The target was the Calx-beta domain of mouse FRAS1, an extracellular matrix organizing protein: ATVTISNDEDAPTIEFEEAAYQVREPAGPEAIAVLSIKVIRRGDQNRTSKIRCSTRDGSAQSGVDYYPKSRVLKFSPGVDHIFFKVEILSNEDREWHESFSLVLG

The starting binder was a nanobody of 123 residues: EVQLVESGGGVVQPGGSLRLSCAASGFTFSDLNLYWYRQAAGIERELIASIDDDGDTRYVDSVKGRFTISRDNSENTMYLQMNSLRAEDTGLYYCAALYVGDLPRYRVLDLYWGQGTLVTVSS

Structure prediction before any mutation:
Amino acid sequence: ATVTISNDEDAPTIEFEEAAYQVREPAGPEAIAVLSIKVIRRGDQNRTSKIRCSTRDGSAQSGVDYYPKSRVLKFSPGVDHIFFKVEILSNEDREWHESFSLVLG
Amino acid sequence: EVQLVESGGGVVQPGGSLRLSCAASGFTFSDLNLYWYRQAAGIERELIASIDDDGDTRYVDSVKGRFTISRDNSENTMYLQMNSLRAEDTGLYYCAALYVGDLPRYRVLDLYWGQGTLVTVSS
């Protein structure tokens, strides 16, 4: 017979709550939309974890369609999620869907 | 009751400096995204600098390197240090805020506005 001993404290993983997010641009230049992106740590939560979370342009352009952001997220012991907030800008010149990416690491 | 009160405006010669303050009350200051706008005569007001609840700062090109936005959460106050002032910096400067605490996944928010403080750059 074989006895398998498994590590009962998995190494932590950090990931976004969703694979994709859809938002509408705000109406008018003095309204601001905020996308609050939940970043989740699973596995071993007894230690501090740090990871950089950043925006990356796609068809949406930083400074025009959204404000770019890059920040080290620090998960203190016991913390299983952090919100990463991105401001979405009004762009009256476009009618097509535009996208940007979120990157961990 | 939410209030934003600007101070520090005045008359200054070109090349001079001013520091604007914005005192905020009526919400948890550390949950605010904060903004400075300016409005010259006959022009729509424009965003010139911002500092979010995480402390990340942003500037329009016309003020980069001359203006510095900062916040002091222990004093519930945001600042704008303005150096190397030019005549075109003349205008009414507004503090503005978004409350981003307890934010659902996506929300369109309206800014809270101060009354404005006048900066005049002239000889």

Residues are numbered sequentially along each chain, not by an antibody scheme. Nothing was measured at the bench; all structures and effects on binding were computed.

The site was a group of strands and their adjoining loops. The binder's CDR3 ran alongside one strand, its Arg105, Arg107 and Leu109 pairing backbone to backbone with target Ser36, Val34 and Ile32. In CDR2, Asp52, Asp53, Asp54 and Asp56 faced a basic patch formed by target Lys69, Arg71 and Lys85. Binder Asn33, Tyr35 and Arg58 converged on target Glu87, while framework Arg45 and Trp113 met target Glu30.

## Trial 1: positions 104, 105 and 111

Changing the binder's proline 104 to asparagine, arginine 105 to leucine and leucine 111 to histidine did essentially nothing to predicted binding. Leu105 gave up the salt bridge to target Glu18 and the packing against Tyr21, but kept its backbone bond to Ser36. Asn104 only grazed target Phe83, and His111 still lay against target Ile32. The salt bridge therefore looked dispensable here, unless new contacts nearby made up for it. The starting design remained the running best.

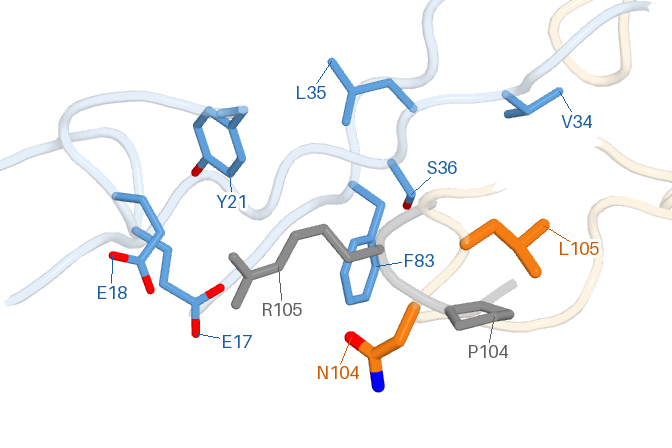
Arginine 105 to leucine and proline 104 to asparagine, with old side chains gray, new ones orange, and target residues including Glu18, Tyr21, Ser36 and Phe83 blue. Dashes in these pictures mark polar contacts in a single prediction; a bond that most other predictions lack is treated as absent in the text.

## Trial 2: positions 54, 58 and 111

Aspartate 54 to tryptophan, arginine 58 to tyrosine and leucine 111 to proline together seemed to help binding in the model. Position 54 lost its salt bridges to target Lys69 and Arg71, but the tryptophan stayed against Arg71 and reached Leu73 and Ile82, nonpolar neighbours well suited to an indole. Tyr58 traded a salt bridge with target Glu87 for packing on Pro68 as well as Tyr67, and Pro111 made only glancing contact. Extra buried nonpolar surface may explain the gain. All three changes were carried forward.

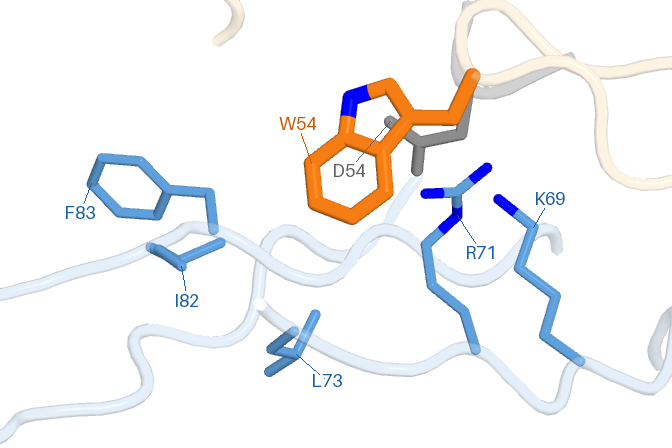
Aspartate 54 to tryptophan, beside target Lys69, Arg71, Leu73 and Ile82.

## Trial 3: positions 35, 58 and 109

Bearing tyrosine 35 to phenylalanine, tyrosine 58 to threonine and leucine 109 to lysine, the binder was predicted to bind far less strongly than the running best. It could not be placed reliably, so only the old contacts offered clues. Phe35 lacked the hydroxyl for bonding to target Glu87, Thr58 had no ring to lay against target Tyr67 and Pro68, and Lys109 put a charge where the binder had paired with nonpolar target Ile32. Any of these could have contributed, and none was kept.

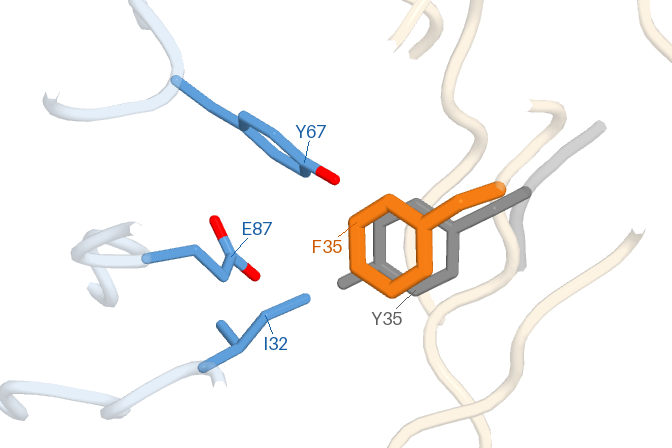
Tyrosine 35 to phenylalanine, with target Ile32, Tyr67 and Glu87.

## Trial 4: positions 56, 100 and 105

Introduced together, aspartate 56 to tryptophan, valine 100 to glutamate and arginine 105 to histidine were a large setback for predicted binding. Previously, Asp56 had formed a salt bridge with target Arg71, Val100 a backbone hydrogen bond with target Lys85, and Arg105 salt bridges with target Glu17 and Glu18. No trustworthy complex emerged to show what replaced these, and the changes were dropped.

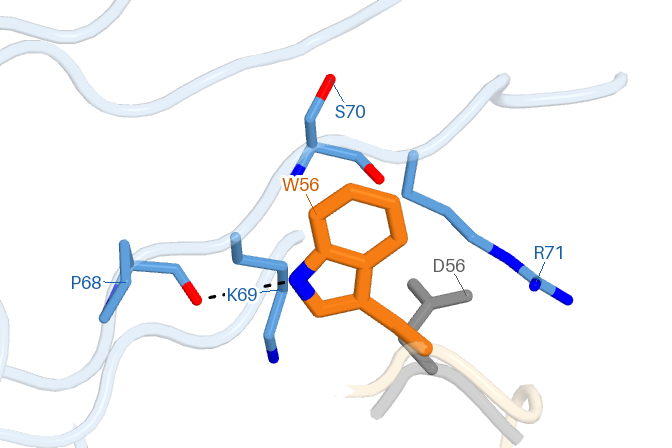
Aspartate 56 to tryptophan, with target Pro68, Lys69, Ser70 and Arg71.

## Trial 5: positions 54 and 107

By the model's reckoning, tryptophan 54 to aspartate with arginine 107 to glutamate gave about as good a binder as the running best. Asp54 recovered its salt bridges to target Lys69 and Arg71 while losing Leu73 and Ile82. Glu107 kept the backbone pairing with target Val34. Either charge pairing and nonpolar packing were worth about the same at 54, or the two changes offset each other. The running best stood.

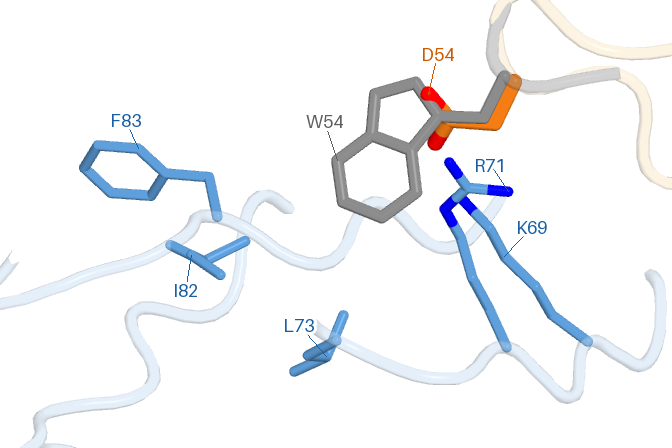
Tryptophan 54 to aspartate, beside target Lys69, Arg71, Leu73 and Ile82.

## Trial 6: positions 105 and 109

Changing arginine 105 to tyrosine and leucine 109 to aspartate reduced predicted binding. Tyr105 exchanged the salt bridges to target Glu17 and Glu18 for packing against Tyr21 and Leu35. Both positions kept their backbone bonds, which pointed to the side chains, perhaps the cost of putting a carboxylate near target Ile32 and Val34. Neither change was retained.

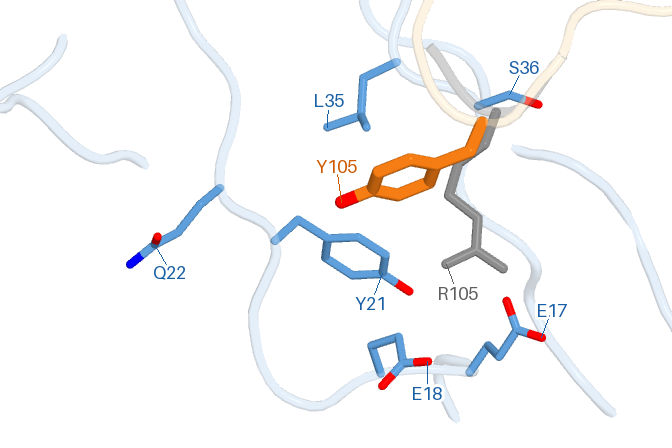
Arginine 105 to tyrosine, with target Glu17, Glu18, Tyr21 and Leu35.

## Trial 7: positions 35 and 52

Tyrosine 35 to serine with aspartate 52 to glutamate seemed to hurt modelled binding badly. Glu52 preserved the salt bridge to target Lys69, whereas the short Ser35 lost target Glu87 and found no lasting partner. Binder Asp53 also parted from target Lys85, and binder Tyr58 from target Tyr67. Losing Tyr35 was the likelier cause, although the longer Glu52 could have disturbed CDR2. Both were discarded.

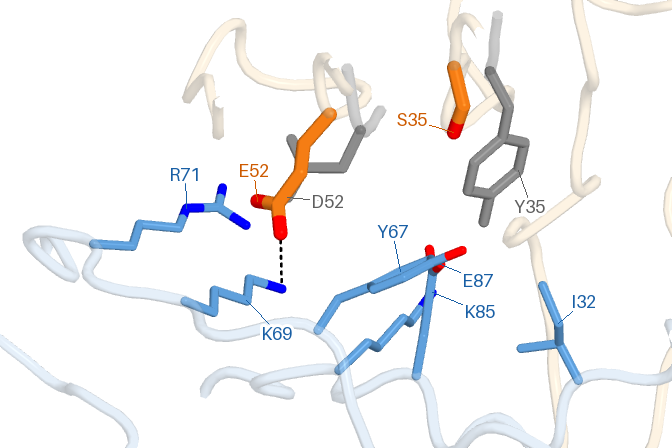
Aspartate 52 to glutamate and tyrosine 35 to serine, with target Tyr67, Lys69, Lys85 and Glu87.

## Trial 8: positions 33, 35 and 103

With asparagine 33 to tyrosine, tyrosine 35 to arginine and leucine 103 to histidine, the binder was expected to bind less strongly. Arg35 made a salt bridge to target Glu87 and reached the backbone of Pro29, and Tyr33 rested on target Val34 and Glu87. However, His103 left target Val34, and binder Val100 lost its bond to target Lys85. With gains as well as losses, the contacts did not clearly explain the result. The running best was unchanged.

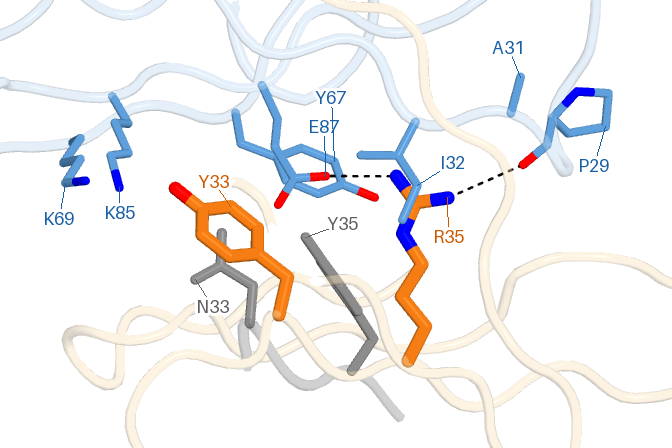
Tyrosine 35 to arginine and asparagine 33 to tyrosine, with target Pro29, Ile32 and Glu87.

## Trial 9: positions 56 and 105

Aspartate 56 to tryptophan and arginine 105 to histidine were a setback for computed binding. Trp56 spread across target Pro68 to Arg71 but could not pair with the arginine's charge, and His105 held only the backbone bond to target Ser36. The broader packing apparently did not repay what was lost, and neither change was kept. Trial 4 differed only in also carrying Glu100 and fared worse still, suggesting that glutamate there was harmful in this background.

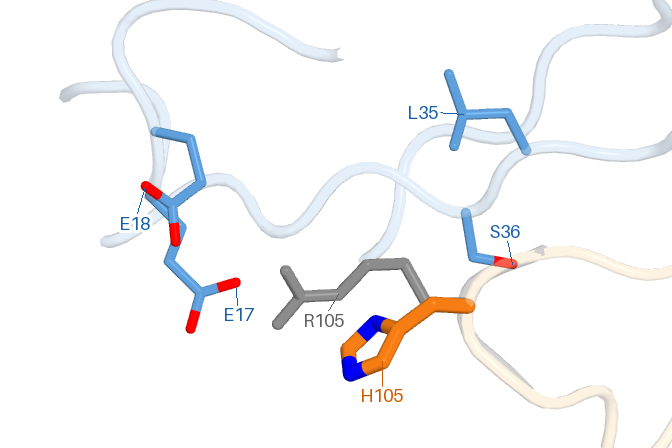
Arginine 105 to histidine, with target Glu17, Glu18, Leu35 and Ser36.

## Trial 10: positions 56 and 106

The model judged aspartate 56 to glycine with tyrosine 106 to lysine a far weaker binder than the running best, and found no dependable placement for it. Tyr106 had packed against target Val23 and Ala33 and bonded to the backbone of Arg24, a dual role that lysine would probably fill poorly. Glycine removed the carboxylate facing target Arg71 and may have loosened CDR2. Neither went forward.

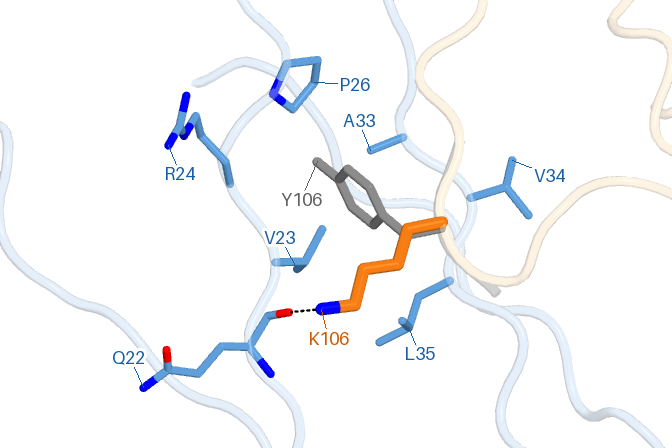
Tyrosine 106 to lysine, with target Val23, Arg24 and Ala33.

## Trial 11: positions 105 and 106

The effect of arginine 105 to threonine and tyrosine 106 to proline was to lower predicted binding. Pro106 still found target Val23, along with Leu35, but lost the bond to Arg24, and Thr105 no longer paired with target Ser36. Proline constrains the backbone and may have distorted this end of the paired strand. The running best was retained.

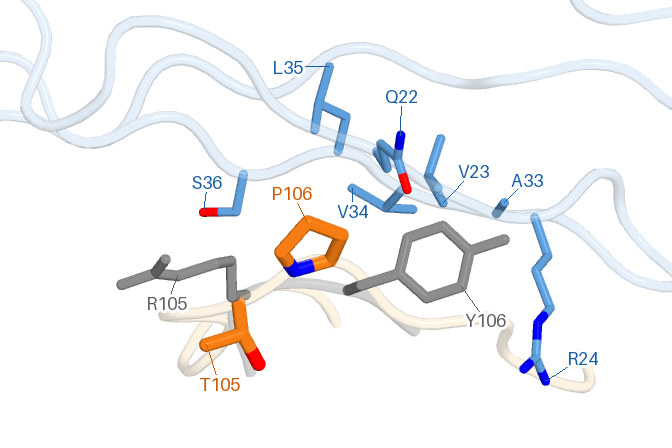
Tyrosine 106 to proline and arginine 105 to threonine, with target Val23, Arg24, Leu35 and Ser36.

## Trial 12: positions 55, 105 and 109

Glycine 55 to aspartate, arginine 105 to lysine and leucine 109 to aspartate appeared to hurt binding in the model. Position 55 had no stable contact before or after, Lys105 kept the salt bridge to target Glu18 though not Glu17, and Asp109 stayed paired with target Ile32. Suspicion fell on Asp109, shared with trial 6, but it was never tested alone. All three were dropped.

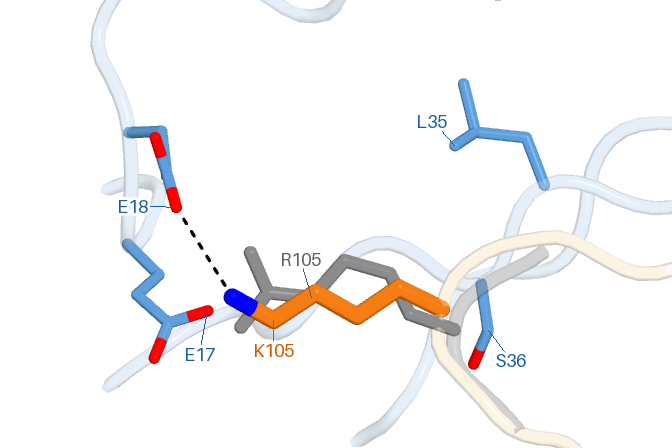
Arginine 105 to lysine, with target Glu17, Glu18, Leu35 and Ser36.

## Trial 13: positions 104 and 107

Carrying proline 104 to threonine and arginine 107 to glutamate, the binder was predicted to bind more strongly. Where proline had only brushed target Ser36, Thr104 packed against target Phe83, and Glu107 kept the backbone bond to target Val34. Binder Trp54 added target Lys69 and Phe84, and binder Tyr58 bonded to the backbone of target Pro68, although binder Asn33 let go of target Glu87. Threonine made the more visible difference, but its contribution was not isolated. Both changes joined the running best.

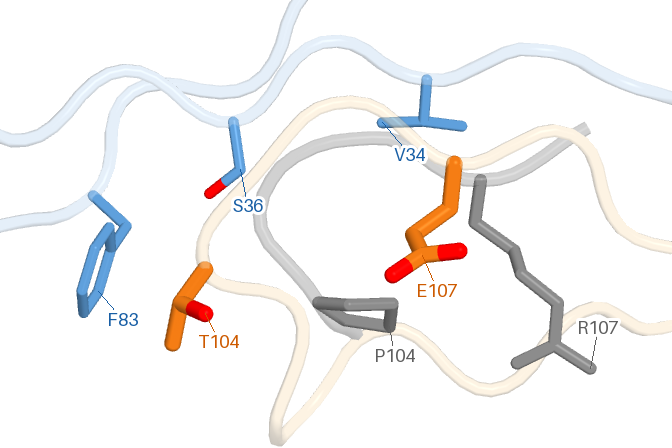
Arginine 107 to glutamate and proline 104 to threonine, with target Val34, Ser36 and Phe83.

## Trial 14: positions 98 and 109

Introduced into that design, leucine 98 to valine and leucine 109 to phenylalanine were an improvement for predicted binding. The smaller Val98 still reached target Ile32. Phe109 kept its backbone bond to that residue and added packing on target Val34, consistent with this stretch preferring a nonpolar partner. Both changes were carried forward.

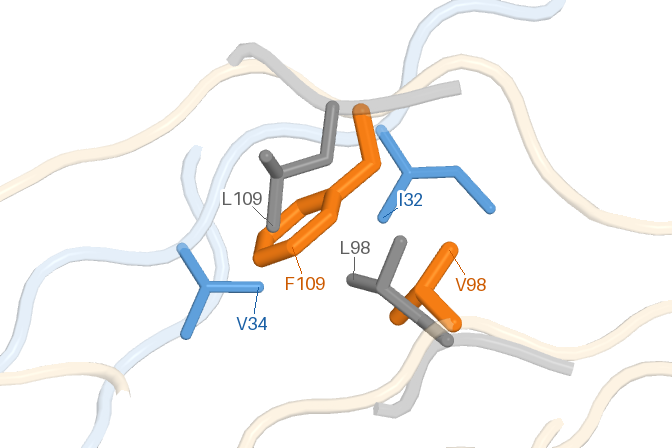
Leucine 109 to phenylalanine and leucine 98 to valine, with target Ile32 and Val34.

## Trial 15: positions 58, 107 and 111

As modelled, tyrosine 58 to arginine, glutamate 107 to threonine and proline 111 to leucine made a weaker binder than the running best. Arg58 kept the hydrogen bond to target Pro68 but no longer packed against it. Thr107 preserved the strand pairing, and Leu111 added contact with target Glu30. The lost ring packing, or a positive charge near target Lys69, might account for the decline, though the contacts changed little. None was kept.

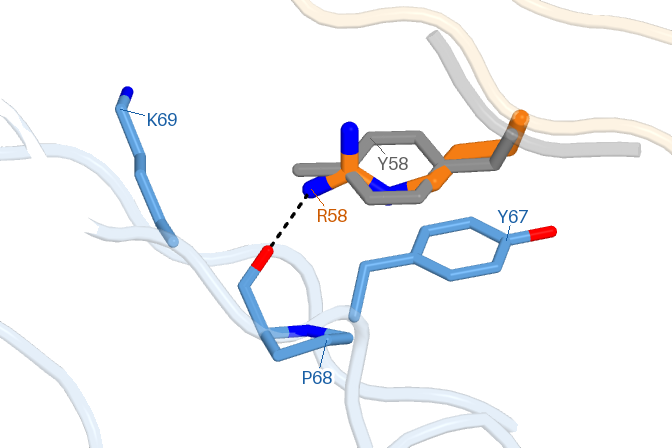
Tyrosine 58 to arginine, with target Tyr67, Pro68 and Lys69.

## Trial 16: positions 58, 103 and 104

Changing tyrosine 58 to phenylalanine, leucine 103 to phenylalanine and threonine 104 to valine sharply reduced predicted binding. Phe58 touched target Gly63 and Tyr67 but lost both packing and hydrogen bonding with Pro68. Phe103 kept its packing partners without the backbone bond to target Ser36, and Val104 came away from target Phe83. Two of these changes removed a hydroxyl, so polar groups may have helped position the loops, though the added bulk at 103 could also have been responsible. The running best stood.

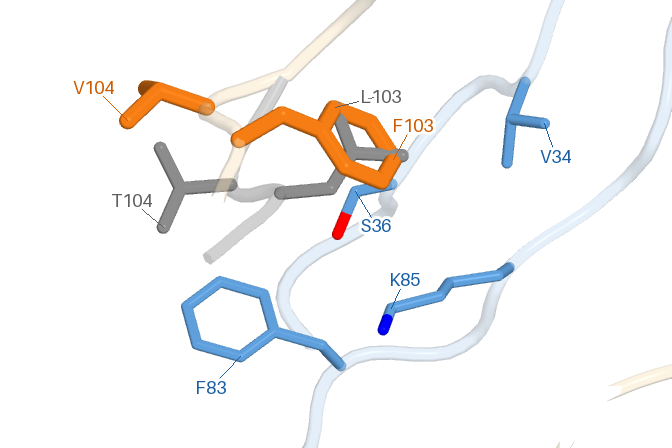
Leucine 103 to phenylalanine and threonine 104 to valine, with target Val34, Ser36, Phe83 and Lys85.

## The resulting design

The best design overall came from trial 14: EVQLVESGGGVVQPGGSLRLSCAASGFTFSDLNLYWYRQAAGIERELIASIDDWGDTYYVDSVKGRFTISRDNSENTMYLQMNSLRAEDTGLYYCAAVYVGDLTRYEVFDPYWGQGTLVTVSS

It carried Trp54, Tyr58, Val98, Thr104, Glu107, Phe109 and Pro111. Its interface was modelled with confidence, and it was predicted to bind far better than the start.

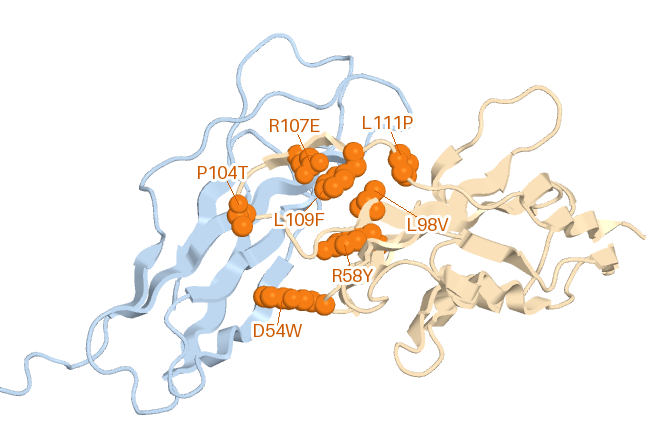
The whole final complex, with the target pale blue, the binder pale orange and side chains that differ from the start as orange spheres.

## What the target wants

Because changes came in groups, preferences at single positions remain inferences. The predictions favored a CDR3 paired backbone to backbone with target Ile32, Val34 and Ser36, supported by nonpolar side chains at binder positions 98, 100, 103 and 109. They favored tyrosine at 106, for both packing and hydrogen bonding, and Thr104 against target Phe83 in company with Glu107. Binder Arg105 survived, but in the end made only its backbone bond.

In CDR2, the predictions favored acids at 52, 53 and 56 facing target Lys69, Lys85 and Arg71. Tryptophan at 54 covered the adjacent nonpolar surface, although aspartate was tolerated alongside Glu107. Tyrosines at binder positions 35 and 58 each offered a ring and a hydroxyl, to target Glu87 and to target Tyr67 and Pro68 respectively.

The changes to avoid, on these predictions, were a charge at binder position 109, glutamate at 100, loss of Asp56, and replacement of the tyrosines at 35, 58 or 106, even by something as similar as phenylalanine at the first two.